The binder covered a mixed surface on its target, an NADPH-dependent FMN reductase-like domain-containing protein from Lactobacillaceae. Aspartate-bearing loops lay beside hydrophobic side chains from a short N-terminal helix, the strands and the C-terminal helix. The binder was a nanobody of 113 residues, numbered here sequentially along the chain, as is the target, rather than by an antibody scheme.

Target sequence: MLGDEFMQWGFINGSPNAQGHTYQLAQYLLDGQSKVDWNLVNYQIAQLGQQRHAKTDEFMDVVSEVSHADALLIGTPIYWSDMTGLLKTFLDRCTMVARQFDFTDIPVYLLVNGTQTPDQTAQGIAPAVSQLCEFLKMDYQDTIYVDTSKVVQPSDYTSALHKQQEQLHTFVNVR

Starting nanobody: DVQLVESGGGLVQPGGSLRLSCAASESISSNSMRAWYRQGPGEQRELVAVILRAGSLKYADSVKGRFTISRDNAKNMVYLLMSNLRPEDTAVYYCNRRFRDPWGQGTQVTVSS

Predicted structure:
């Protein structure tokens, strides 16, 4: 008999396309692992400072669940050399919750995908996420950059990403 | 730097019980994961029991029903209650927060047939 699952991943999907490349890459990276997905496009989350104008705001429901994840994968495609507005809105809203939820020690991996050498063209995303991790006392681990002009479909994933998948599957035993 | 110190190991007959303790040098967030690992002779270290961030308890199949992990946040302690011990439970036992701490010295548990 296989042992029980020893970790609950959370996947925060910043893509406006809930089943697009970012989602598919995350499904591969976390294959065989227990996870909960938050496709931000499917939630009504107002920008910081605009909450009082919204009839519905689901930020607190989502962020409370995120605080219980044992590890996080945060995914975003590249929009104008940066993360999506959906992800940025969520991260900005986290400014006000540092005292309400305990994110301490959650390891965080960042997934950044795009068609134009993302590790060169979108270098600002990782520092932004890393600074939020420091503020919330989370443990930023690493960024996985995927050039989707070269990694086009799921049949490409094993040859391109098996080491990153292994990294996510085994880091528990190394740390 | 949080230091974790394991204790409570020893020599025990098969079928016996032990309670291992894990003392922390500083207060640890009640939301942090807590885990016990073990390493038998010539084996790799393996996860035995864990308290997940949401509070769920998980166990390796080999110890399920015999071992109980618990914590006392007021005393900065984590425990592993081991019952119905078997020779194959012989190992050095370690506690850890699963991503944060260096490994301690561990505590030896020996179950002699």
């Amino acid at each position: 008999m296989l042992g029980d699952e020893f970790m609950q991943w959370g996947f925060i999907n910043g893509s406006p396309n809930a089943q697009g490349h970012t989602y598919q890459l995350a499904q591969y990276l976390l294959d065989g692992q227990s996870k909960v997905d938050w496709n931000l496009v499917n939630y009504q989350i107002a920008q910081l400072g605009q909450q009082r104008h919204a009839k519905t705001d689901e930020f607190m429901d989502v962020v409370s669940e995120v605080s219980h994840a044992d590890a996080l994968l945060i995914g975003t495609p590249i929009y104008w050399s940066d993360m999506t507005g959906l992800l940025k809105t969520f991260l900005d809203r986290c400014t006000m919750v540092a005292r309400q939820f305990d994110f301490t020690d959650i390891p965080v991996y960042l997934l950044v995908n795009g068609t134009q050498t993302p590790d060169q063209t979108a270098q600002g995303i990782a520092p932004a996420v890393s600074q939020l991790c420091e503020f919330l006392k989370m443990d930023y681990q690493d960024t996985i950059y995927v050039d989707t002009s070269k990694v086009v479909q799921p049949s490409d994933y094993t040859s391109a990403l098996h080491k990153q998948q292994e990294q996510l599957h085994t880091f528990v035993n190394v740390r | 730097d949080v230091q974790l110190v394991e204790s409570g190991g020893g020599l025990v007959q098969p079928g016996g019980s032990l309670r291992l303790s894990c003392a922390a040098s500083e207060s640890i967030s009640s939301n942090s994961m807590r885990a016990w690992y073990r390493q038998g002779p010539g084996e790799q270290r393996e996860l035995v029991a864990v308290i997940l961030r949401a509070g769920s308890l998980k166990y390796a199949d080999s110890v399920k029903g015999r071992f109980t992990i618990s914590r006392d946040n007021a005393k900065n302690m984590v425990y592993l209650l081991m019952s119905n011990l078997r020779p194959e439970d012989t190992a050095v036992y370690y506690c850890n927060r699963r991503f944060r701490d260096p490994w301690g010295q561990g505590t030896q548990v020996t179950v002699s047939s």

All structures and binding effects described here were computed, and none was measured. Each candidate carried replacements in the nanobody's binding loops (CDR1, CDR2 and CDR3) and was compared with the parent, the best design up to that point.

## Candidate 1: positions 52 and 59

In CDR2, leucine 52 was changed to tyrosine and tyrosine 59 to lysine. Leu52 had packed against target Asp70, while Tyr59 grazed target Phe6. Computationally, this candidate bound far less favorably than the parent. No reliable pose emerged, so the effects of the bulkier ring and the new charge could not be separated.

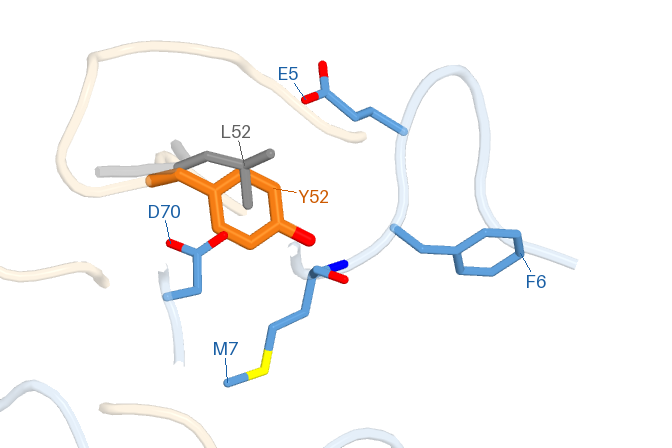
Leucine 52 to tyrosine near target Phe6, Met7 and Asp70, with the old side chain gray, the new one orange and target residues blue. Dashes in these pictures mark polar contacts in a single prediction; the description keeps to bonds found in a majority of the models.

## Candidate 2: positions 32, 100 and 101

Serine 32 to threonine in CDR1 accompanied arginine 100 to histidine and aspartate 101 to threonine in CDR3. Ser32 had hydrogen-bonded to target Asp105, Arg100 had formed a salt bridge with it, and Asp101 had no stable contact. Swapped into the parent, these replacements boosted predicted binding, and the candidate became the new parent.

Thr32 packed against target Thr104 and Asp105, His100 made no lasting contact, and Thr101 brushed target Arg175. Threonine's extra methyl group may have improved packing, though no replacement could be credited alone. The Arg100 salt bridge was apparently dispensable.

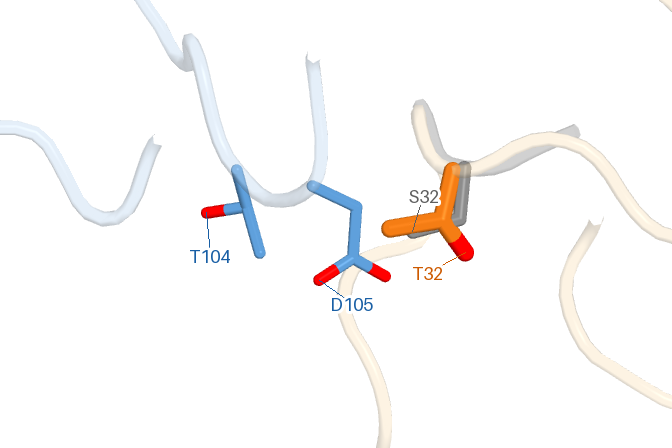
Serine 32 to threonine beside target Thr104 and Asp105.

## Candidate 3: positions 52 and 54

Leucine 52 was changed to isoleucine and alanine 54 to valine. Leu52 now lay against target Phe6, Met7 and Asp70, and Ala54 just reached target His68. With these replacements, the modelled complex seemed much more loosely bound, and its arrangement was uncertain. Both new side chains branch close to the backbone, which CDR2 may have accommodated poorly.

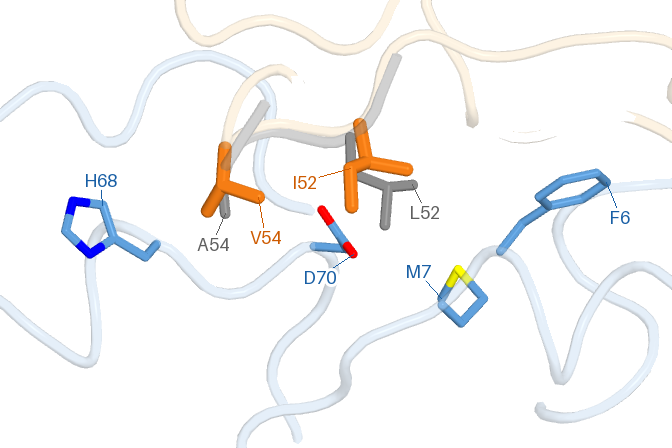
Leucine 52 to isoleucine and alanine 54 to valine near target Phe6, Met7, His68 and Asp70.

## Candidate 4: positions 31, 53 and 97

This candidate combined asparagine 31 to histidine, arginine 53 to valine and arginine 97 to lysine. Asn31 had rested on target Asp102, and Arg97 had paired with target Asp105. Arg53 had hydrogen-bonded to the target backbone at Ser67, Asp102 and Thr104. Once these replacements were introduced, the predicted interaction weakened sharply, leaving no dependable pose. Valine cannot make arginine's side-chain hydrogen bonds, a plausible cause, although the other replacements may have contributed.

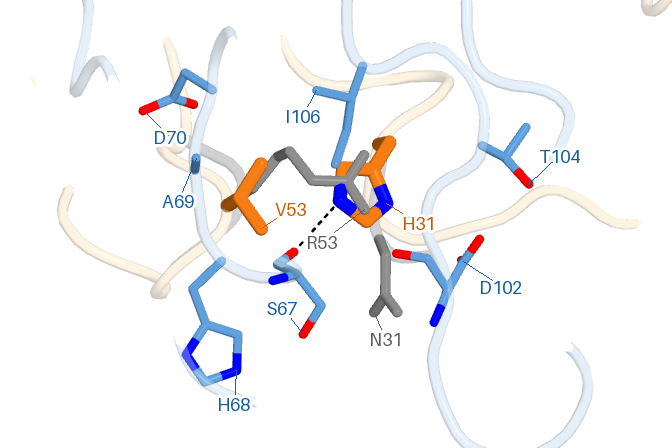
Arginine 53 to valine and asparagine 31 to histidine near target Ser67, Asp70, Asp102 and Thr104.

## Candidate 5: position 31

Asparagine 31, which packed on target Asp102, was changed to arginine. The resulting binder was computed to bind less favorably than the parent.

Arg31 kept that packing and hydrogen-bonded to the backbone of target Ser67. However, the binder shifted, and framework residues Tyr37 and Leu47 lost their contacts with target Arg175 and Phe6, respectively. In this parent, the distant losses may have outweighed the local gain.

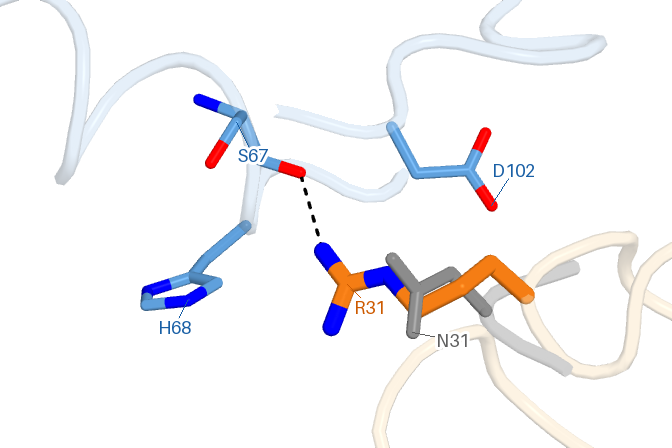
Asparagine 31 to arginine near target Ser67, His68 and Asp102.

## Candidate 6: position 98

In CDR3, arginine 98 was changed to proline. The arginine had hydrogen-bonded to the target backbone at Phe6, Val172 and Arg175, and lay against Arg175. This replacement boosted predicted binding and was carried forward.

Pro98 only grazed target Phe171, but the binder settled differently. Its Asn31 and Thr32 gained hydrogen bonds to target Asp102 and Asp105, respectively, and its Met33 packed on target Pro107. The compact, rigid proline may have steadied the loop in a shape that seated its neighbors better, repaying the lost hydrogen bonds.

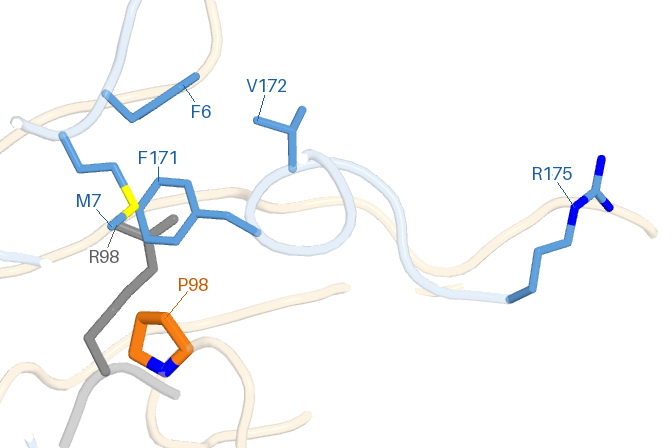
Arginine 98 to proline near target Phe6, Phe171, Val172 and Arg175.

## Candidate 7: positions 52, 54 and 59

The replacements were leucine 52 to histidine, alanine 54 to phenylalanine and tyrosine 59 to tryptophan. Leu52 had packed on target Phe6, Met7 and Asp70, while Ala54 lightly touched Asp70 and Tyr59 Phe6. The complex seemed far more loosely bound in the prediction, which could not place the binder with confidence. The added aromatic bulk may have crowded CDR2.

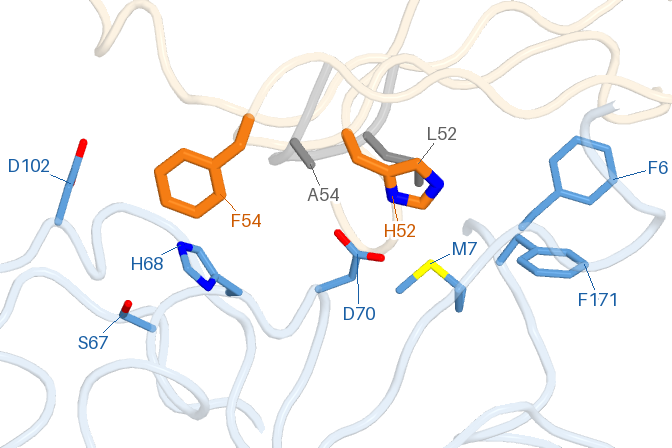
Leucine 52 to histidine and alanine 54 to phenylalanine near target Phe6, Met7, His68 and Asp70.

## Candidate 8: position 59

Tyrosine 59, in marginal contact with target Phe6, was changed to methionine. Once it was introduced, the computed interaction weakened. Met59 touched Phe6 just as lightly, and binder Arg53 even regained a hydrogen bond to the backbone of target Thr104, so the contacts did not explain the decline.

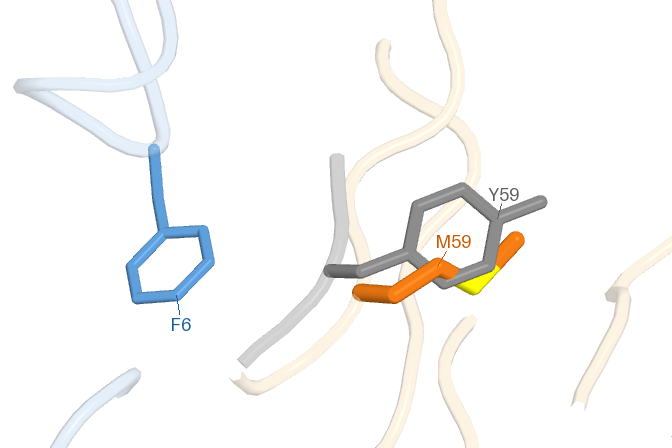
Tyrosine 59 to methionine beside target Phe6.

## Candidate 9: positions 33 and 58

Methionine 33 was changed to proline and lysine 58 to asparagine. Met33 had packed against target Met7, Asp70 and Pro107, and Lys58 against target Phe6. Computationally, the candidate bound much less favorably than the parent.

The pose moved, leaving Pro33 only skimming target Asp70 and Phe171, while Asn58 hydrogen-bonded to the backbone of target Glu5. Binder Leu47 lost its contact with Phe6. Both shorter side chains gave up nonpolar packing, which the new polar contacts probably could not offset.

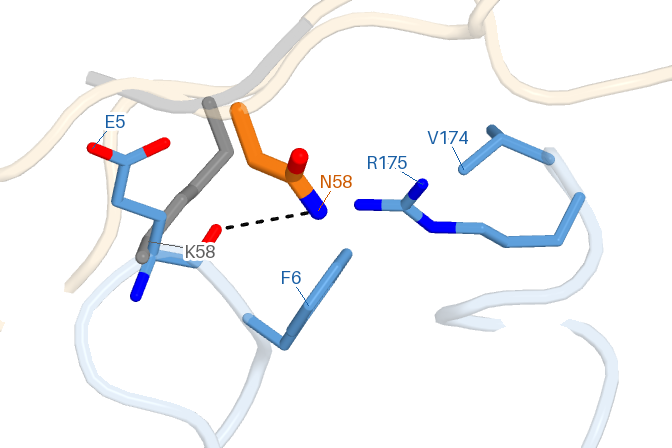
Lysine 58 to asparagine near target Glu5 and Phe6.

## Candidate 10: positions 31 and 34

Asparagine 31 to arginine was paired with arginine 34 to methionine. Asn31 had hydrogen-bonded to and packed on target Asp102, whereas Arg34 had no persistent target contact. Together the replacements boosted predicted binding, and this candidate became the parent.

Arg31 packed on Asp102, Met34 stayed clear of the target, and binder Arg53 recovered its hydrogen bond to the backbone of target Thr104. A positive charge might suit this acidic loop, but the same replacement had lowered predicted binding in candidate 5. The difference could have come from Met34, from the inherited Pro98, or from both.

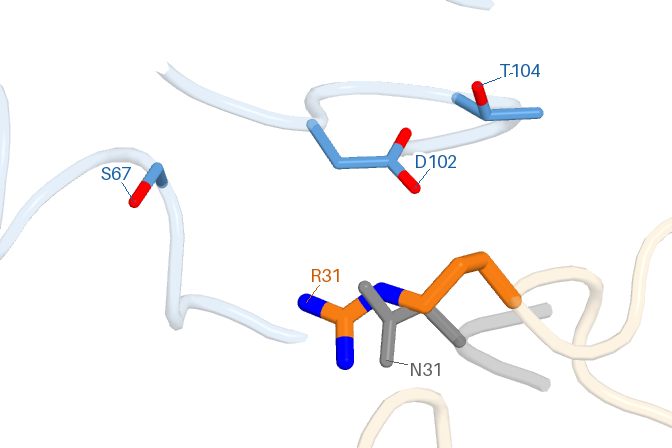
Asparagine 31 to arginine near target Ser67, Asp102 and Thr104.

## Candidate 11: positions 53 and 59

Arginine 53 was changed to tyrosine and tyrosine 59 to phenylalanine. Arg53 had bridged the target backbone at Ser67, Ala69, Asp102 and Thr104, while Tyr59 scarcely met target Phe6. With this pair, the modelled complex seemed far looser and had no well-defined pose. A rigid ring with one hydroxyl probably could not reproduce arginine's fan of hydrogen bonds, though position 59 may also have mattered.

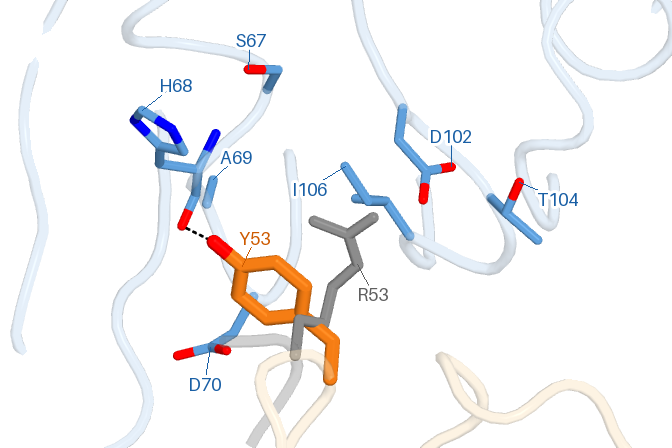
Arginine 53 to tyrosine near target Ser67, Ala69, Asp70, Asp102 and Thr104.

## Candidate 12: positions 31, 32 and 52

Arginine 31 to asparagine and threonine 32 to serine, both reversions, accompanied leucine 52 to glycine. Arg31 had contacted target Asp102, Thr32 target Asp105, and Leu52 target Phe6, Met7 and Asp70. Once these were introduced, the predicted interaction weakened greatly.

Asn31 and Ser32 hydrogen-bonded to their respective aspartates, but Gly52 barely reached Asp70. The binder also lost Met33's packing on target Pro107 and Arg97's salt bridge to target Asp139. The gap left by leucine was a likely cause, although the reversions could have shared in it.

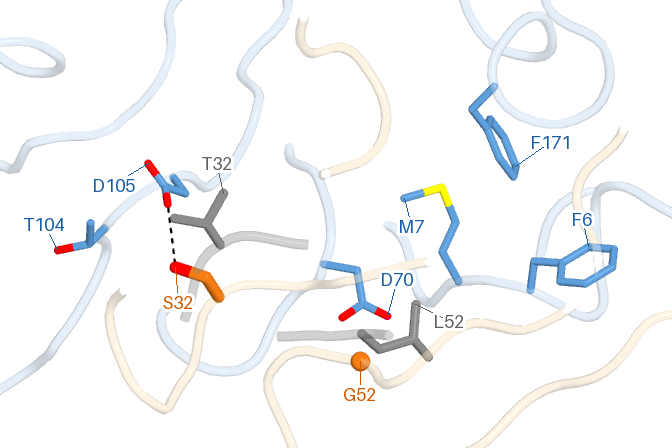
Threonine 32 to serine and leucine 52 to glycine near target Phe6, Met7, Asp70 and Asp105.

## Candidate 13: positions 32 and 99

Threonine 32 was changed to isoleucine and phenylalanine 99 to leucine. Thr32 had hydrogen-bonded to target Asp105, and Phe99 had nestled among target Met7, Trp9, Pro107, Tyr109, Leu168 and Phe171. The candidate was computed to bind far less favorably than the parent, and no trustworthy pose was found. Isoleucine lacks a hydroxyl and leucine offers less surface than a ring, so either could have been responsible.

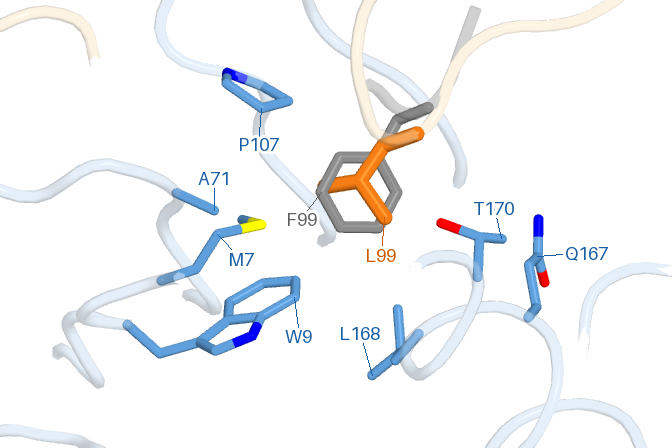
Phenylalanine 99 to leucine near target Met7, Trp9, Pro107 and Leu168.

## Candidate 14: position 53

Arginine 53 alone was changed to asparagine. Besides bonding to the backbone of the target loops, it had packed on target Asp70 and Ile106. The replacement impaired predicted binding.

Asn53 kept only the packing on Asp70, although binder Arg31 gained a hydrogen bond to the backbone of target Asp102. Asparagine, though polar, was presumably too short to span the loops, supporting the view that arginine's reach and hydrogen-bond donors mattered here.

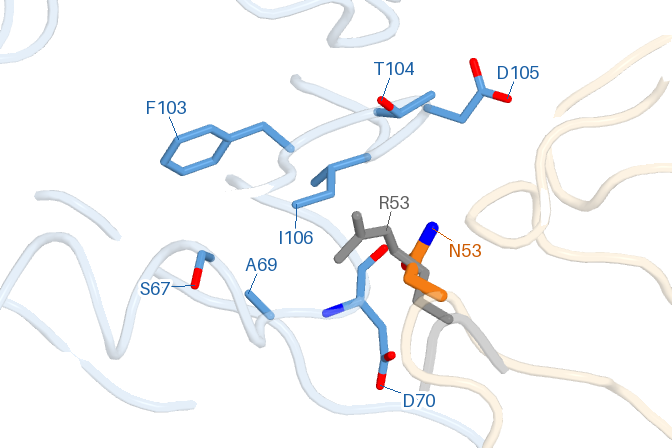
Arginine 53 to asparagine near target Ser67, Ala69, Asp70, Thr104 and Ile106.

## Candidate 15: position 98

Proline 98, now packed against target Phe171, was changed to tryptophan. With tryptophan, the predicted complex seemed much more loosely bound.

Trp98 touched both Phe171 and Met7 of the target, but the framework lost Tyr37's hydrogen bond to target Phe171, Arg45's backbone bond to target Val174 and Leu47's packing on target Phe6. The large ring probably held the framework away, consistent with the earlier preference for proline over arginine.

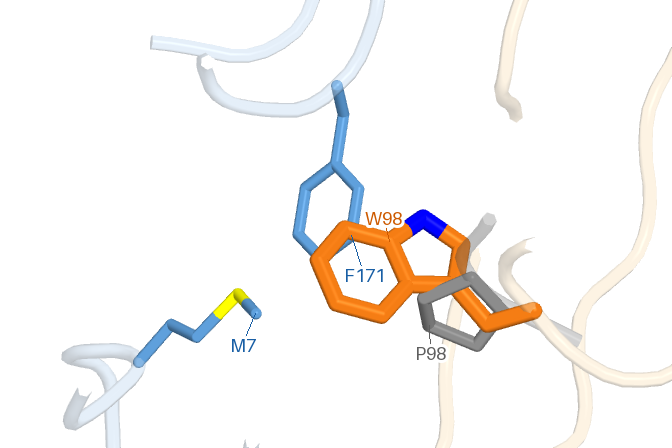
Proline 98 to tryptophan beside target Met7 and Phe171.

## Candidate 16: positions 31, 32 and 99

The replacements were arginine 31 to glutamine, threonine 32 to serine and phenylalanine 99 to isoleucine. The old residues had contacted target Asp102, Asp105 and the hydrophobic pocket around Trp9, respectively. Once they were replaced, the computed interaction weakened markedly.

The binder shifted and lost several framework contacts. Gln31 only brushed target Ser67 and Asp102, while Ser32 kept the bond to Asp105. Ile99 packed on target Pro107, Asp139 and Phe171 but missed Met7, Trp9, Tyr109 and Leu168. An underfilled pocket was a plausible cause, though it was not tested alone.

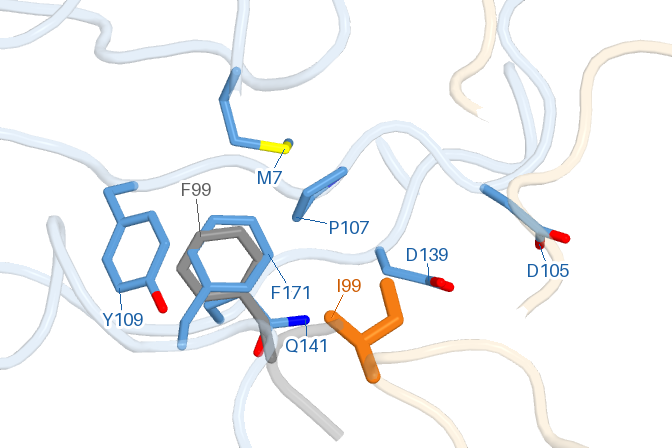
Phenylalanine 99 to isoleucine near target Met7, Pro107, Tyr109, Asp139 and Phe171.

## Candidate 17: positions 31 and 58

Arginine 31 was changed to proline and lysine 58 to asparagine. They had packed on target Asp102 and Phe6, respectively. Computationally, this binder bound less favorably than the parent.

Pro31 lay against target Thr104 instead, and Asn58 stayed on Phe6 while hydrogen-bonding to the target backbone at Glu5 and Phe6. Binder Phe99 lost touch with target Leu168. That slip, or the removal of positive charges near acidic residues, may have outweighed the new bonds.

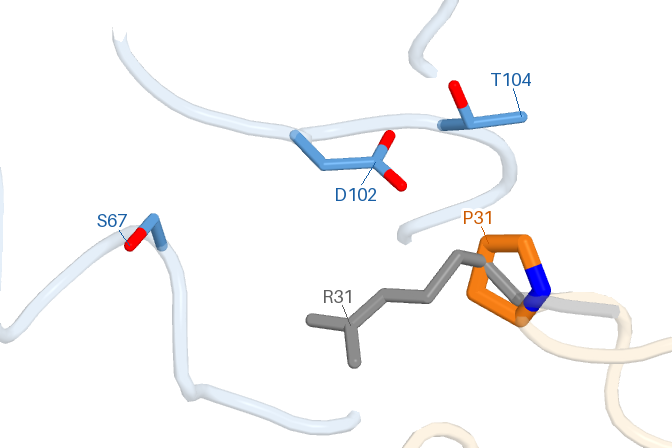
Arginine 31 to proline near target Ser67, Asp102 and Thr104.

## Candidate 18: positions 31 and 99

Arginine 31 to asparagine was combined with phenylalanine 99 to glutamate. Arg31 had rested on target Asp102, and Phe99 had filled the hydrophobic pocket. These replacements severely impaired predicted binding, and no credible pose remained. Asn31 had been tolerated in earlier parents, so the likelier cause was the cost of placing a carboxylate in a nonpolar pocket.

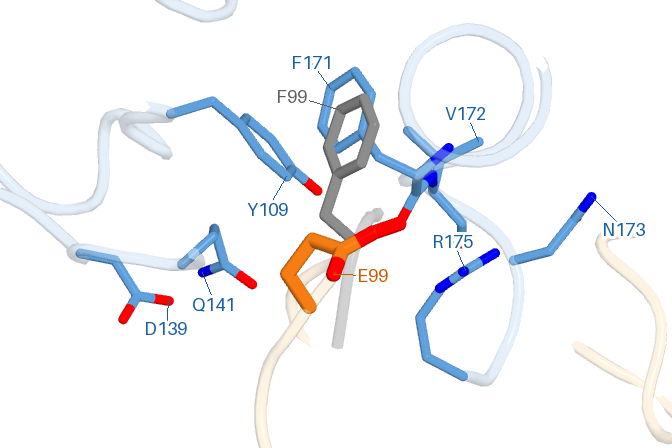
Phenylalanine 99 to glutamate near target Tyr109, Asp139, Phe171 and Val172.

## The final design and the target's preferences

The best design overall was candidate 10, which differed from the start by carrying Arg31, Thr32, Met34, Pro98, His100 and Thr101. It was predicted to bind far better than the starting nanobody, with moderate confidence in its modelled interface.

Final nanobody: DVQLVESGGGLVQPGGSLRLSCAASESISSRTMMAWYRQGPGEQRELVAVILRAGSLKYADSVKGRFTISRDNAKNMVYLLMSNLRPEDTAVYYCNRPFHTPWGQGTQVTVSS

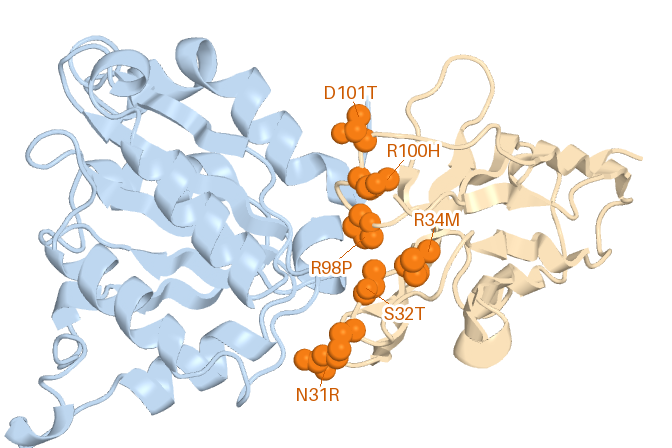
The whole final complex, with the target pale blue, the binder pale orange and side chains that differ from the start shown as orange spheres.

On the hydrophobic part of the target, the predictions favored an aromatic ring at binder position 99, filling the pocket around target Trp9, Pro107 and Phe171. They also favored leucine at 52 against target Phe6, Met7 and Asp70, with Met33 and Lys58 adding packing. These positions were only changed alongside others, so the evidence was indirect. Single replacements showed a preference for compact proline at 98, which appeared to leave room for framework Tyr37, Arg45 and Leu47 to meet the target's C-terminal end.

On the polar part, the predictions favored arginine at binder position 53, long enough to bond to the backbone of both target loops. A small hydroxyl-bearing residue at 32 suited target Asp105, and Arg97 paired with target Asp105 and Asp139. Arginine at 31 was favored only in the presence of Met34 and Pro98, and tyrosine was preferred at 59 for reasons the contacts did not reveal.

The predictions argued against smaller or charged residues at 99, bulk at 98, shortening Arg53, and crowding or hollowing out CDR2 around position 52. They also argued against gaining a local contact at the price of displacing the rest of the binder.